The target is a glyoxalase from Rathayibacter. Its site is a patch of β-strands bordered by loops rich in glycine, alanine and proline, with a largely nonpolar floor and several charged side chains at the rim.

Target sequence: MPDPVVHVEITGRRPDLLRAFYSAMFGWSAEPGAPVSPAVSQSDAYAFNSPGSAAGAVPVGLGGGEEFVSAVVFYVGVEDVAERLARAVELGATIVVQPSVRPDGAVVIAQFADPQGNVVGLAGRA

The binder is a helical miniprotein of 80 residues that lays its third helix across this patch.

Starting sequence: SKEVEKTLDIYRQQFASLEDIVDDPEIKLSKKDLKKILKETKKLEKKVEKVHDENNLTPHFIAWILWFSHLKFKIRKKLQ

Predicted structure:
Amino acid sequence: MPDPVVHVEITGRRPDLLRAFYSAMFGWSAEPGAPVSPAVSQSDAYAFNSPGSAAGAVPVGLGGGEEFVSAVVFYVGVEDVAERLARAVELGATIVVQPSVRPDGAVVIAQFADPQGNVVGLAGRA
Amino acid sequence: SKEVEKTLDIYRQQFASLEDIVDDPEIKLSKKDLKKILKETKKLEKKVEKVHDENNLTPHFIAWILWFSHLKFKIRKKLQ
């Protein structure tokens, strides 16, 4: 059974402006302060959106900060993030974000760049 | 399986009902109400987790973890 995309994350240097833009465009929440790994966003800058949870839509996070690049990253849910990240490296990927447990202690994330430089995330149970 | 999907659809509806109550600016929630909703949220999370564990769907449960984490965050913020 293929592993699913479970989360999408949009980051940039001005997360306040990103939250405002996507709120105007799609009605997404602009309320910051949602839990987030410090590896991908400032802790107070993150907005989390689940507008289609009843329909099973993938949640979307909006975050970043001055030291974070502009990126759109989807996360694939996997059984073991560290193991799959090591597998990605064996297949020619480069590690971008080492495994990092979110503040809630329930999810670990990582990111890799595939052999053509596309950044993709892994998410799993901590 | 279709039985698992039906069960998860029911849980999505239950989650959406809790989320709607928490997000509705017209609904006034006491601290007692918020604690009750938080307890119900945690109960639902355990039911969803059990379904995913019993069916070897751990990767699929990750989206749910994120949904529950955010709902609990919103409730706790209102309890402050």

All structures and effects on binding described here are computed, not measured. Each mutant carries one or two swaps in the binder and is compared with the working design, the best obtained up to that point.

The first mutant, Glu19Tyr with Ile62His, has reduced predicted binding. Tyr19 rests against target Ser50, which the glutamate only grazed. Ile62, on the third helix, lay against target Val6, Ala123, Gly124 and Arg125; histidine loses Ala123. A polar ring may suit this strand surface poorly, although the two swaps cannot be separated.

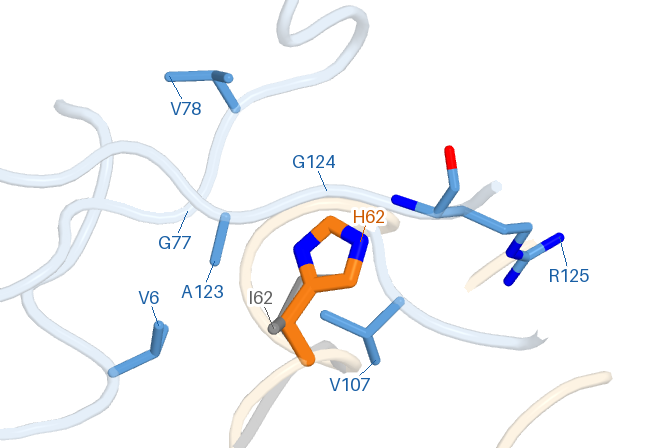
Ile62His, with the old side chain in gray, the new in orange, and target residues including Val6, Ala123 and Arg125 in blue. Throughout, dashed lines are the polar contacts of just the one model drawn; a bond that most other predictions lack is treated as absent in the text.

Ile62Ala with Phe73Thr is predicted to be damaging. Alanine no longer reaches target Gly124 and Arg125. Where the phenyl ring covered the target's Gly33, Ala34 and Pro35, threonine meets only the proline. Both swaps shrink nonpolar side chains, so lost packing is the likely cost.

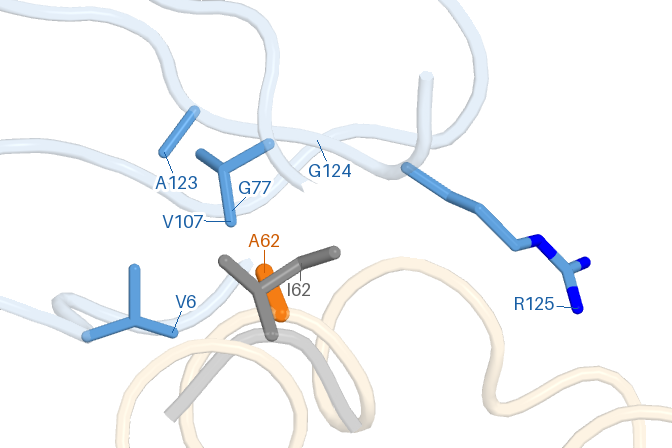
Ile62Ala beside target Val6, Ala123, Gly124 and Arg125.

The pair Ser69Arg and His70Tyr is computed to be unfavorable. Arg69 replaces a hydrogen bond to target Asp104 with a salt bridge, but brings its charge close to target Arg102, and repulsion may offset the gain. Tyr70 keeps the histidine's hydrogen bond to the backbone of target Phe48.

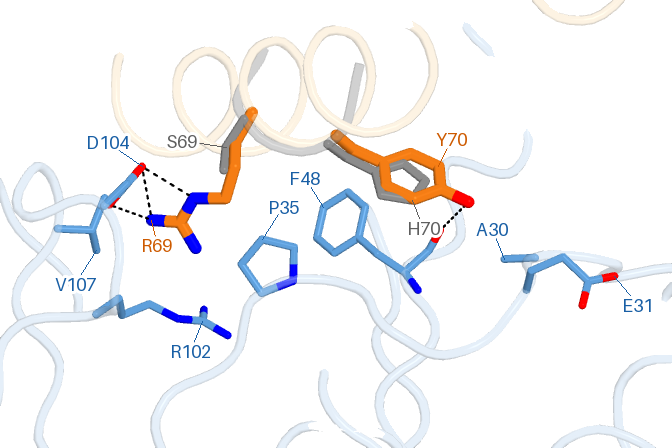
Ser69Arg and His70Tyr near target Phe48, Arg102 and Asp104.

With Ile65Gln and Leu66Phe, predicted binding is essentially unchanged. Gln65 stays against target Val107 and adds a hydrogen bond to the backbone of target Ala106. Phe66 spreads onto the target's Val6, Val107 and Ala123 but leaves its Pro59. The added contacts bring no evident benefit, and neither swap is kept.

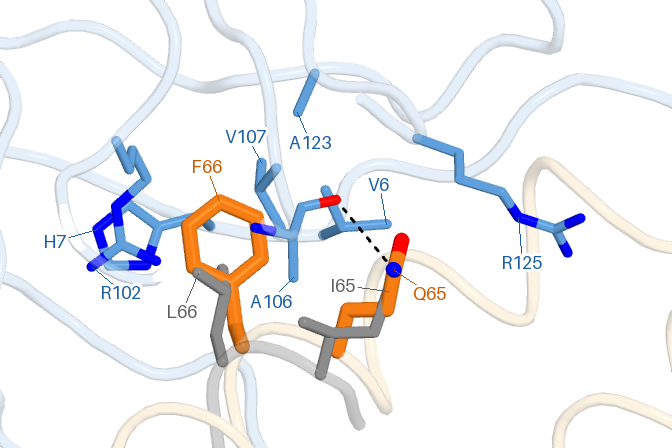
Ile65Gln and Leu66Phe among target Val6, His7, Ala106 and Val107.

Glu19Thr with Ser69Asn is predicted to be tolerated, without gain. Thr19 makes no lasting contact with the target, but the glutamate had little to lose. Asn69, small and neutral like serine, preserves the hydrogen bond to target Asp104.

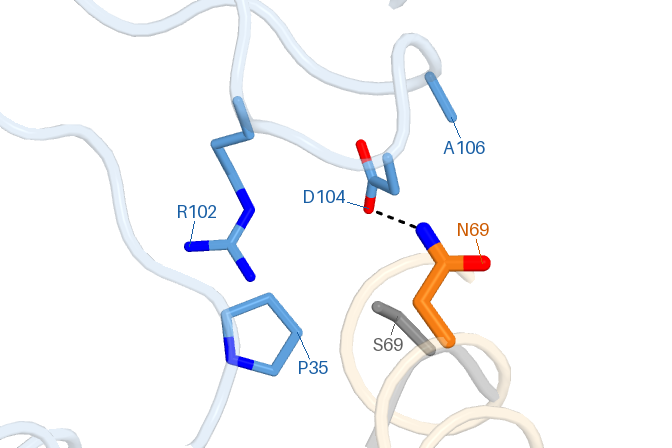
Ser69Asn beside target Arg102 and Asp104.

Combining Pro59Asn with Ser69Asn also leaves predicted binding about the same. The binder's Asn59 occupies the proline's place against target Pro4, Gly77 and Val78, and hydrogen-bonds to target Asp3 and the Gly77 backbone. Such bonds may only repay the cost of taking an amide out of water.

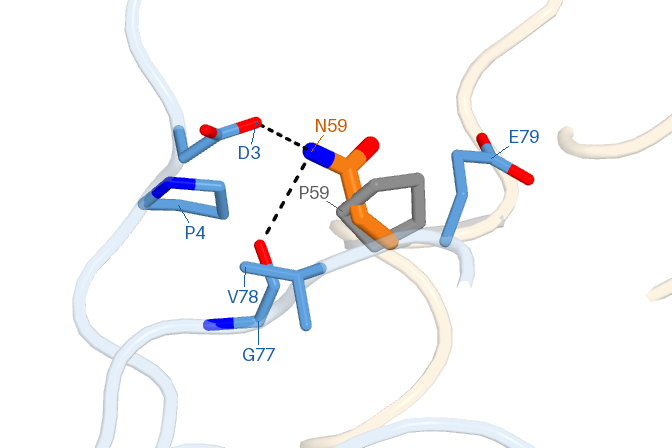
Pro59Asn among target Asp3, Pro4, Gly77 and Val78.

Glu19Gln alone is computed to be neutral. The amide, on the first helix, turns a glancing contact with target Ser50 into a hydrogen bond, perhaps too exposed to be worth much. The starting sequence remains the working design.

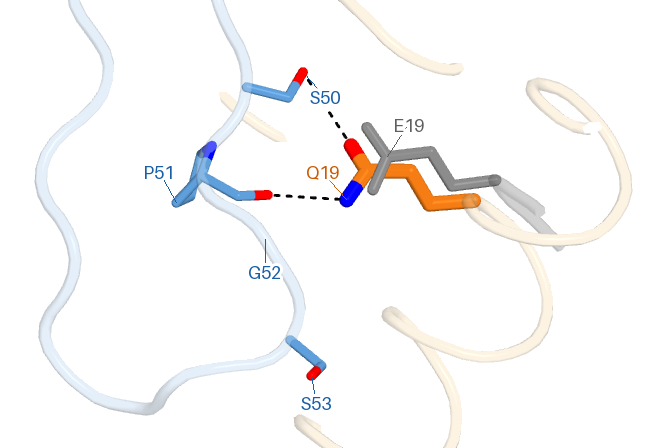
Glu19Gln beside the target loop from Ser50 to Ser53.

Ala63Arg is predicted to stabilize the complex. Alanine touched only target Val6. Arginine keeps that contact, lies along target Pro59 and hydrogen-bonds to the backbone of target Gly56, while the binder's Gln13 and Ala16 engage target Ala54. Arginine probably suits this spot because its long stem can pack while its tip reaches a loop carbonyl. This mutant becomes the working design.

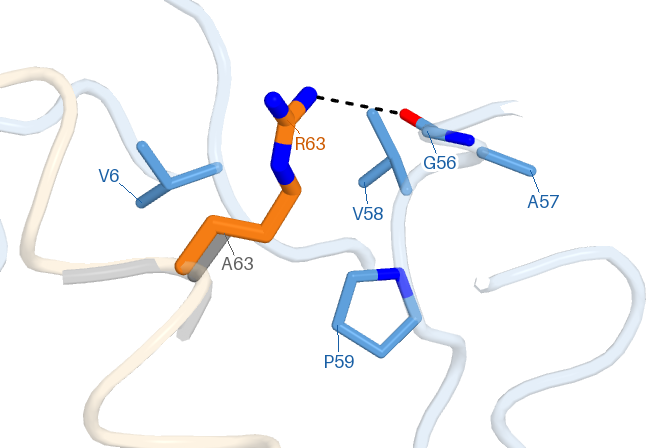
Ala63Arg with target Val6 and the loop from Gly56 to Pro59.

Arg63Asn with Leu66Tyr is inferior by the score. The shorter Asn63 bonds to the backbone of target Val6 and gives up target Gly56 and Pro59, and the first helix loses hold of target Ala54. Tyr66 adds contacts with target Val6 and Ala123, but releasing the loop, or burying a hydroxyl, may cost more.

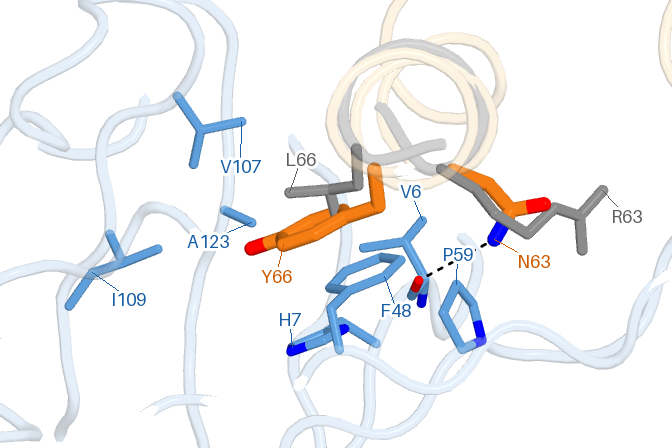
Arg63Asn and Leu66Tyr among target Val6, His7, Phe48 and Pro59.

Predicted binding is reduced by Asp53Thr with His70Gln. On the second helix, threonine forfeits the aspartate's salt bridge to target Arg125, whereas Gln70 reproduces the histidine's contacts with target Phe48. The lost charge pair is the more visible explanation, though it is not tested alone.

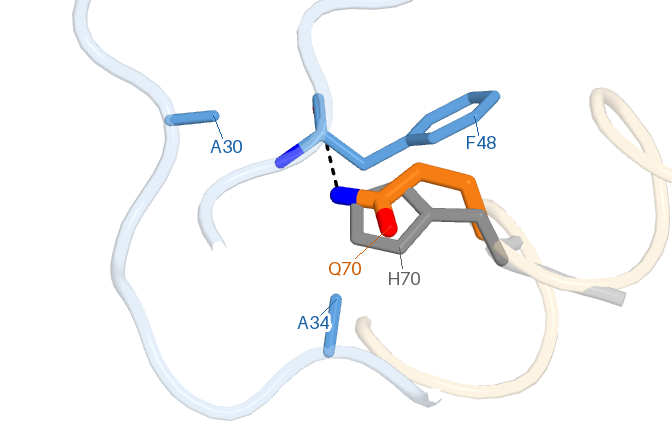
His70Gln near target Ala30, Ala34 and Phe48.

Glu19His with Phe61Trp is computed to be strongly unfavorable. In the working design, Glu19 now hydrogen-bonds to target Ser50 and Ser53, and histidine makes neither bond. Trp61 scarcely meets target Arg125, against which the phenylalanine lay. The binder's Arg63 also loses its backbone bond, suggesting a wider loosening of the loop.

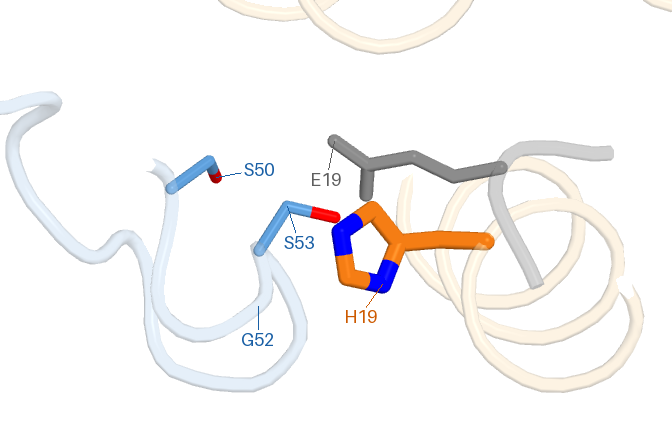
Glu19His beside target Ser50, Gly52 and Ser53.

Together, Arg12Lys and Arg63Glu are predicted to destabilize the complex. Lys12 drops the contact with target Ala54. Glu63 still lies against target Val6 and Pro59, but a carboxylate cannot donate a hydrogen bond to the target's Gly56 carbonyl. This fits the idea that packing is only part of what Arg63 supplies.

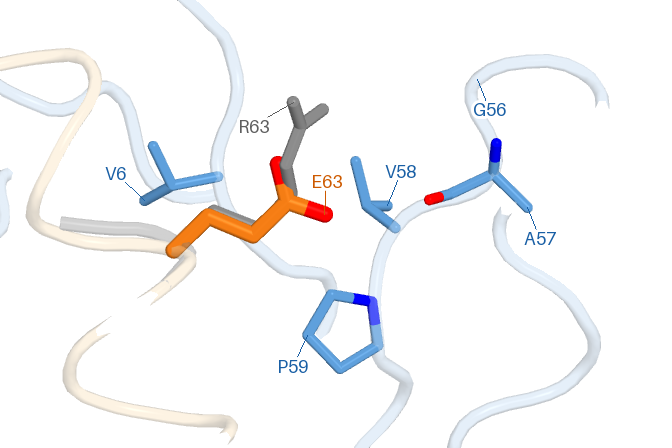
Arg63Glu with target Val6, Gly56 and Pro59.

Thr58Ile with Trp67Arg is predicted to be damaging. Binder position 58 shifts from target Glu79 to Arg125. Trp67 spanned the target's Phe48, Ser53, Gly56 and Pro59; arginine instead touches target Pro51 and bonds to the backbone of target Ala57. That bond may be poor compensation for a broad aromatic face.

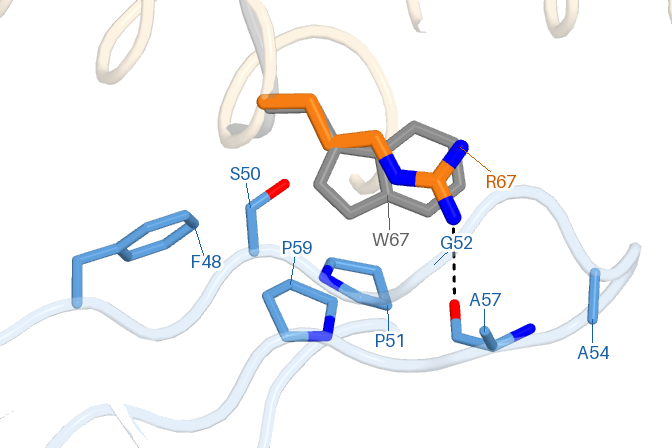
Trp67Arg among target Phe48, Pro51, Ala57 and Pro59.

For Phe15Leu with Pro59Val, predicted binding is greatly reduced. Before the swaps, the binder's Phe15 touched target Ser53 and its Pro59 nestled against target Pro4, Gly77 and Val78. The mutant cannot be placed reliably on the target, so no new contacts are available to explain the loss.

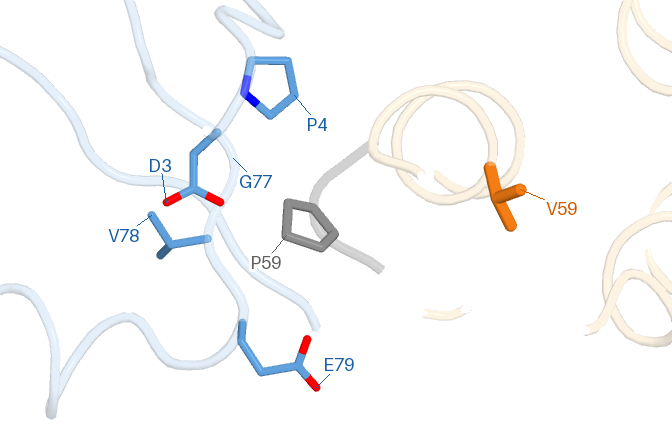
Pro59Val, laid onto the earlier design's pose, near target Pro4, Gly77 and Val78.

Pro59Phe alone is far inferior by the score, and its binding mode is likewise uncertain. Here position 59 is clearly responsible. Since asparagine was tolerated in the starting design, proline itself may not be essential; more plausibly, this spot near the start of the third helix accommodates bulky or β-branched side chains poorly.

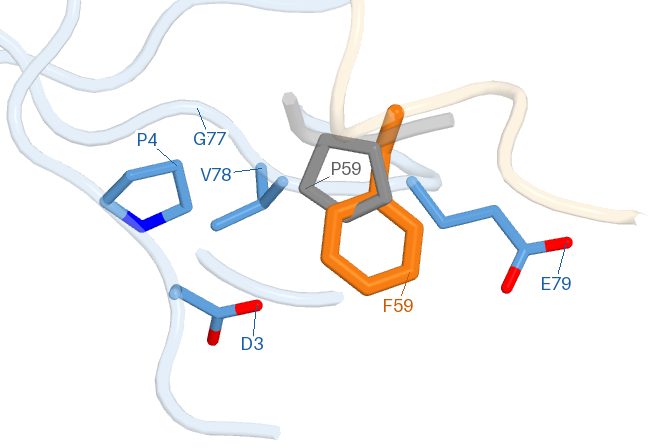
Pro59Phe with target Asp3, Pro4, Gly77 and Val78.

Phe15Leu with Phe73Trp is predicted to be advantageous, and both swaps enter the working design. Leu15 withdraws from target Ser53, while Trp73 covers target Gly33, Ala34 and Pro35 as phenylalanine did. The larger ring may cover this small-residue loop more fully, but the contacts do not settle which swap helps. The result does point to valine as the problem in the earlier Phe15Leu mutant.

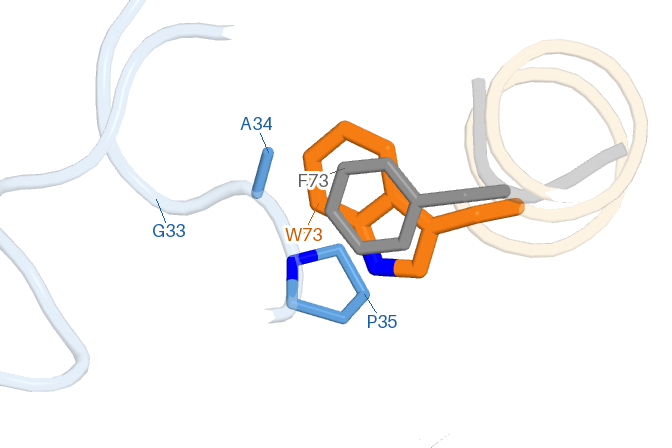
Phe73Trp against target Gly33, Ala34 and Pro35.

His60Leu with Leu66Arg is predicted to destabilize the complex severely. Leu60 keeps target Pro4 and adds target Met1. Leu66 sat centrally among the target's His7, Phe48, Pro59, Arg102 and Val107; arginine bonds to His7 but abandons Pro59 and Val107. Its positive charge, in a largely nonpolar hollow beside target Arg102, is the probable penalty.

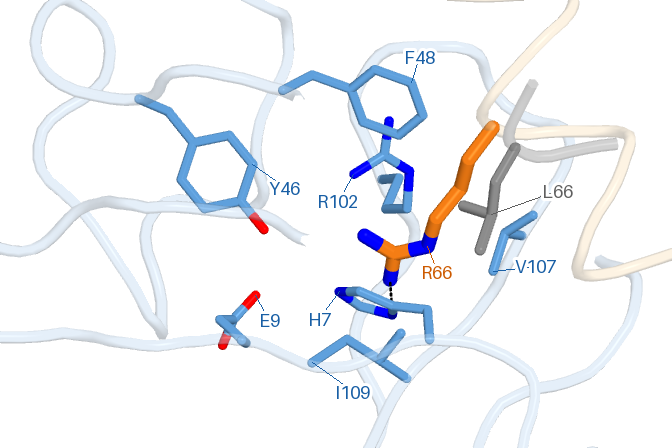
Leu66Arg among target His7, Phe48, Arg102 and Val107.

With Arg12Asn and Glu49Asp, predicted binding is improved, and both are carried forward. Arg12 leaned on target Ser53 and Ala55, whereas asparagine hydrogen-bonds to the backbone of target Gly52 and Ser53. Asp49 retains the salt bridge to target Arg125. Either shorter side chain might lose less freedom on binding, so the credit cannot be assigned.

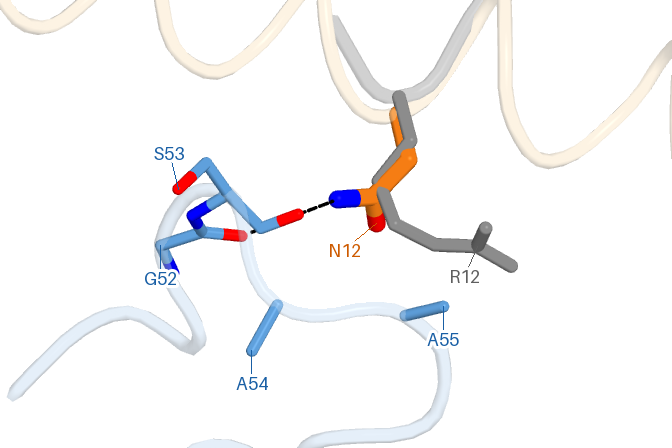
Arg12Asn beside the target loop from Gly52 to Ala55.

Phe61Glu with Arg63Pro is computed to be unfavorable. Glu61 trades packing against target Arg125 for a salt bridge, and the binder's Asp53 gains one as its Asp49 loses one. Pro63 touches target Val6 and Pro59 but lacks the arginine's backbone bond, by now made to target Ala57. A proline here may also strain the helix.

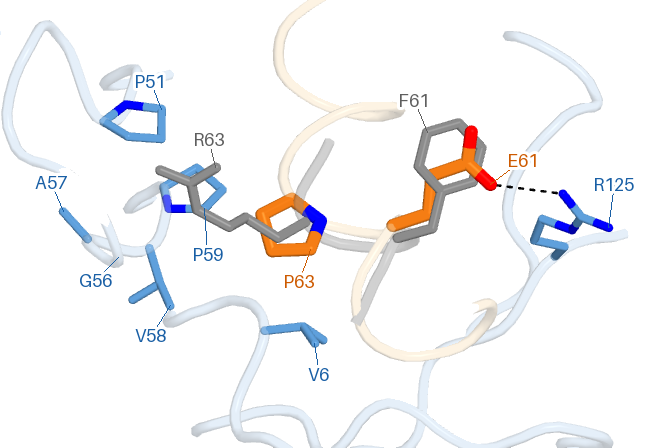
Phe61Glu and Arg63Pro with target Val6, Ala57, Pro59 and Arg125.

The best design overall thus carries Arg12Asn, Phe15Leu, Glu49Asp, Ala63Arg and Phe73Trp. Its predicted binding is greatly improved over the start, and its interface is modelled with confidence.

Final sequence: SKEVEKTLDIYNQQLASLEDIVDDPEIKLSKKDLKKILKETKKLEKKVDKVHDENNLTPHFIRWILWFSHLKWKIRKKLQ

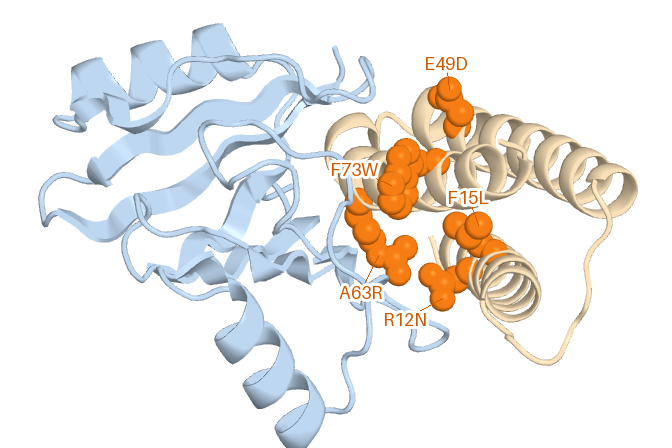
The final complex, with the target in pale blue, the binder in pale orange and the side chains that differ from the start as orange spheres.

The predictions favor a binder whose third helix presents nonpolar side chains to the target's strands, through Ile62, Ile65 and Leu66, and broad aromatic rings to its loops, through Trp67 and Trp73. Around this core they favor hydrogen bonds to the target loop from Ser50 to Ala57, best supported for the binder's Arg63 and more tentatively for its Asn12 and Glu19. Target Arg125 appears best met by Phe61 and a carboxylate from the second helix, and target Asp104 by a small neutral partner at binder position 69.

They disfavor bulk at binder position 59 and, on the evidence of paired swaps, a small or polar residue at 62, loss of the long donor at 63 or the ring at 67, and positive charge at 66 or 69 beside target Arg102. An extra contact alone is often not enough to improve predicted binding.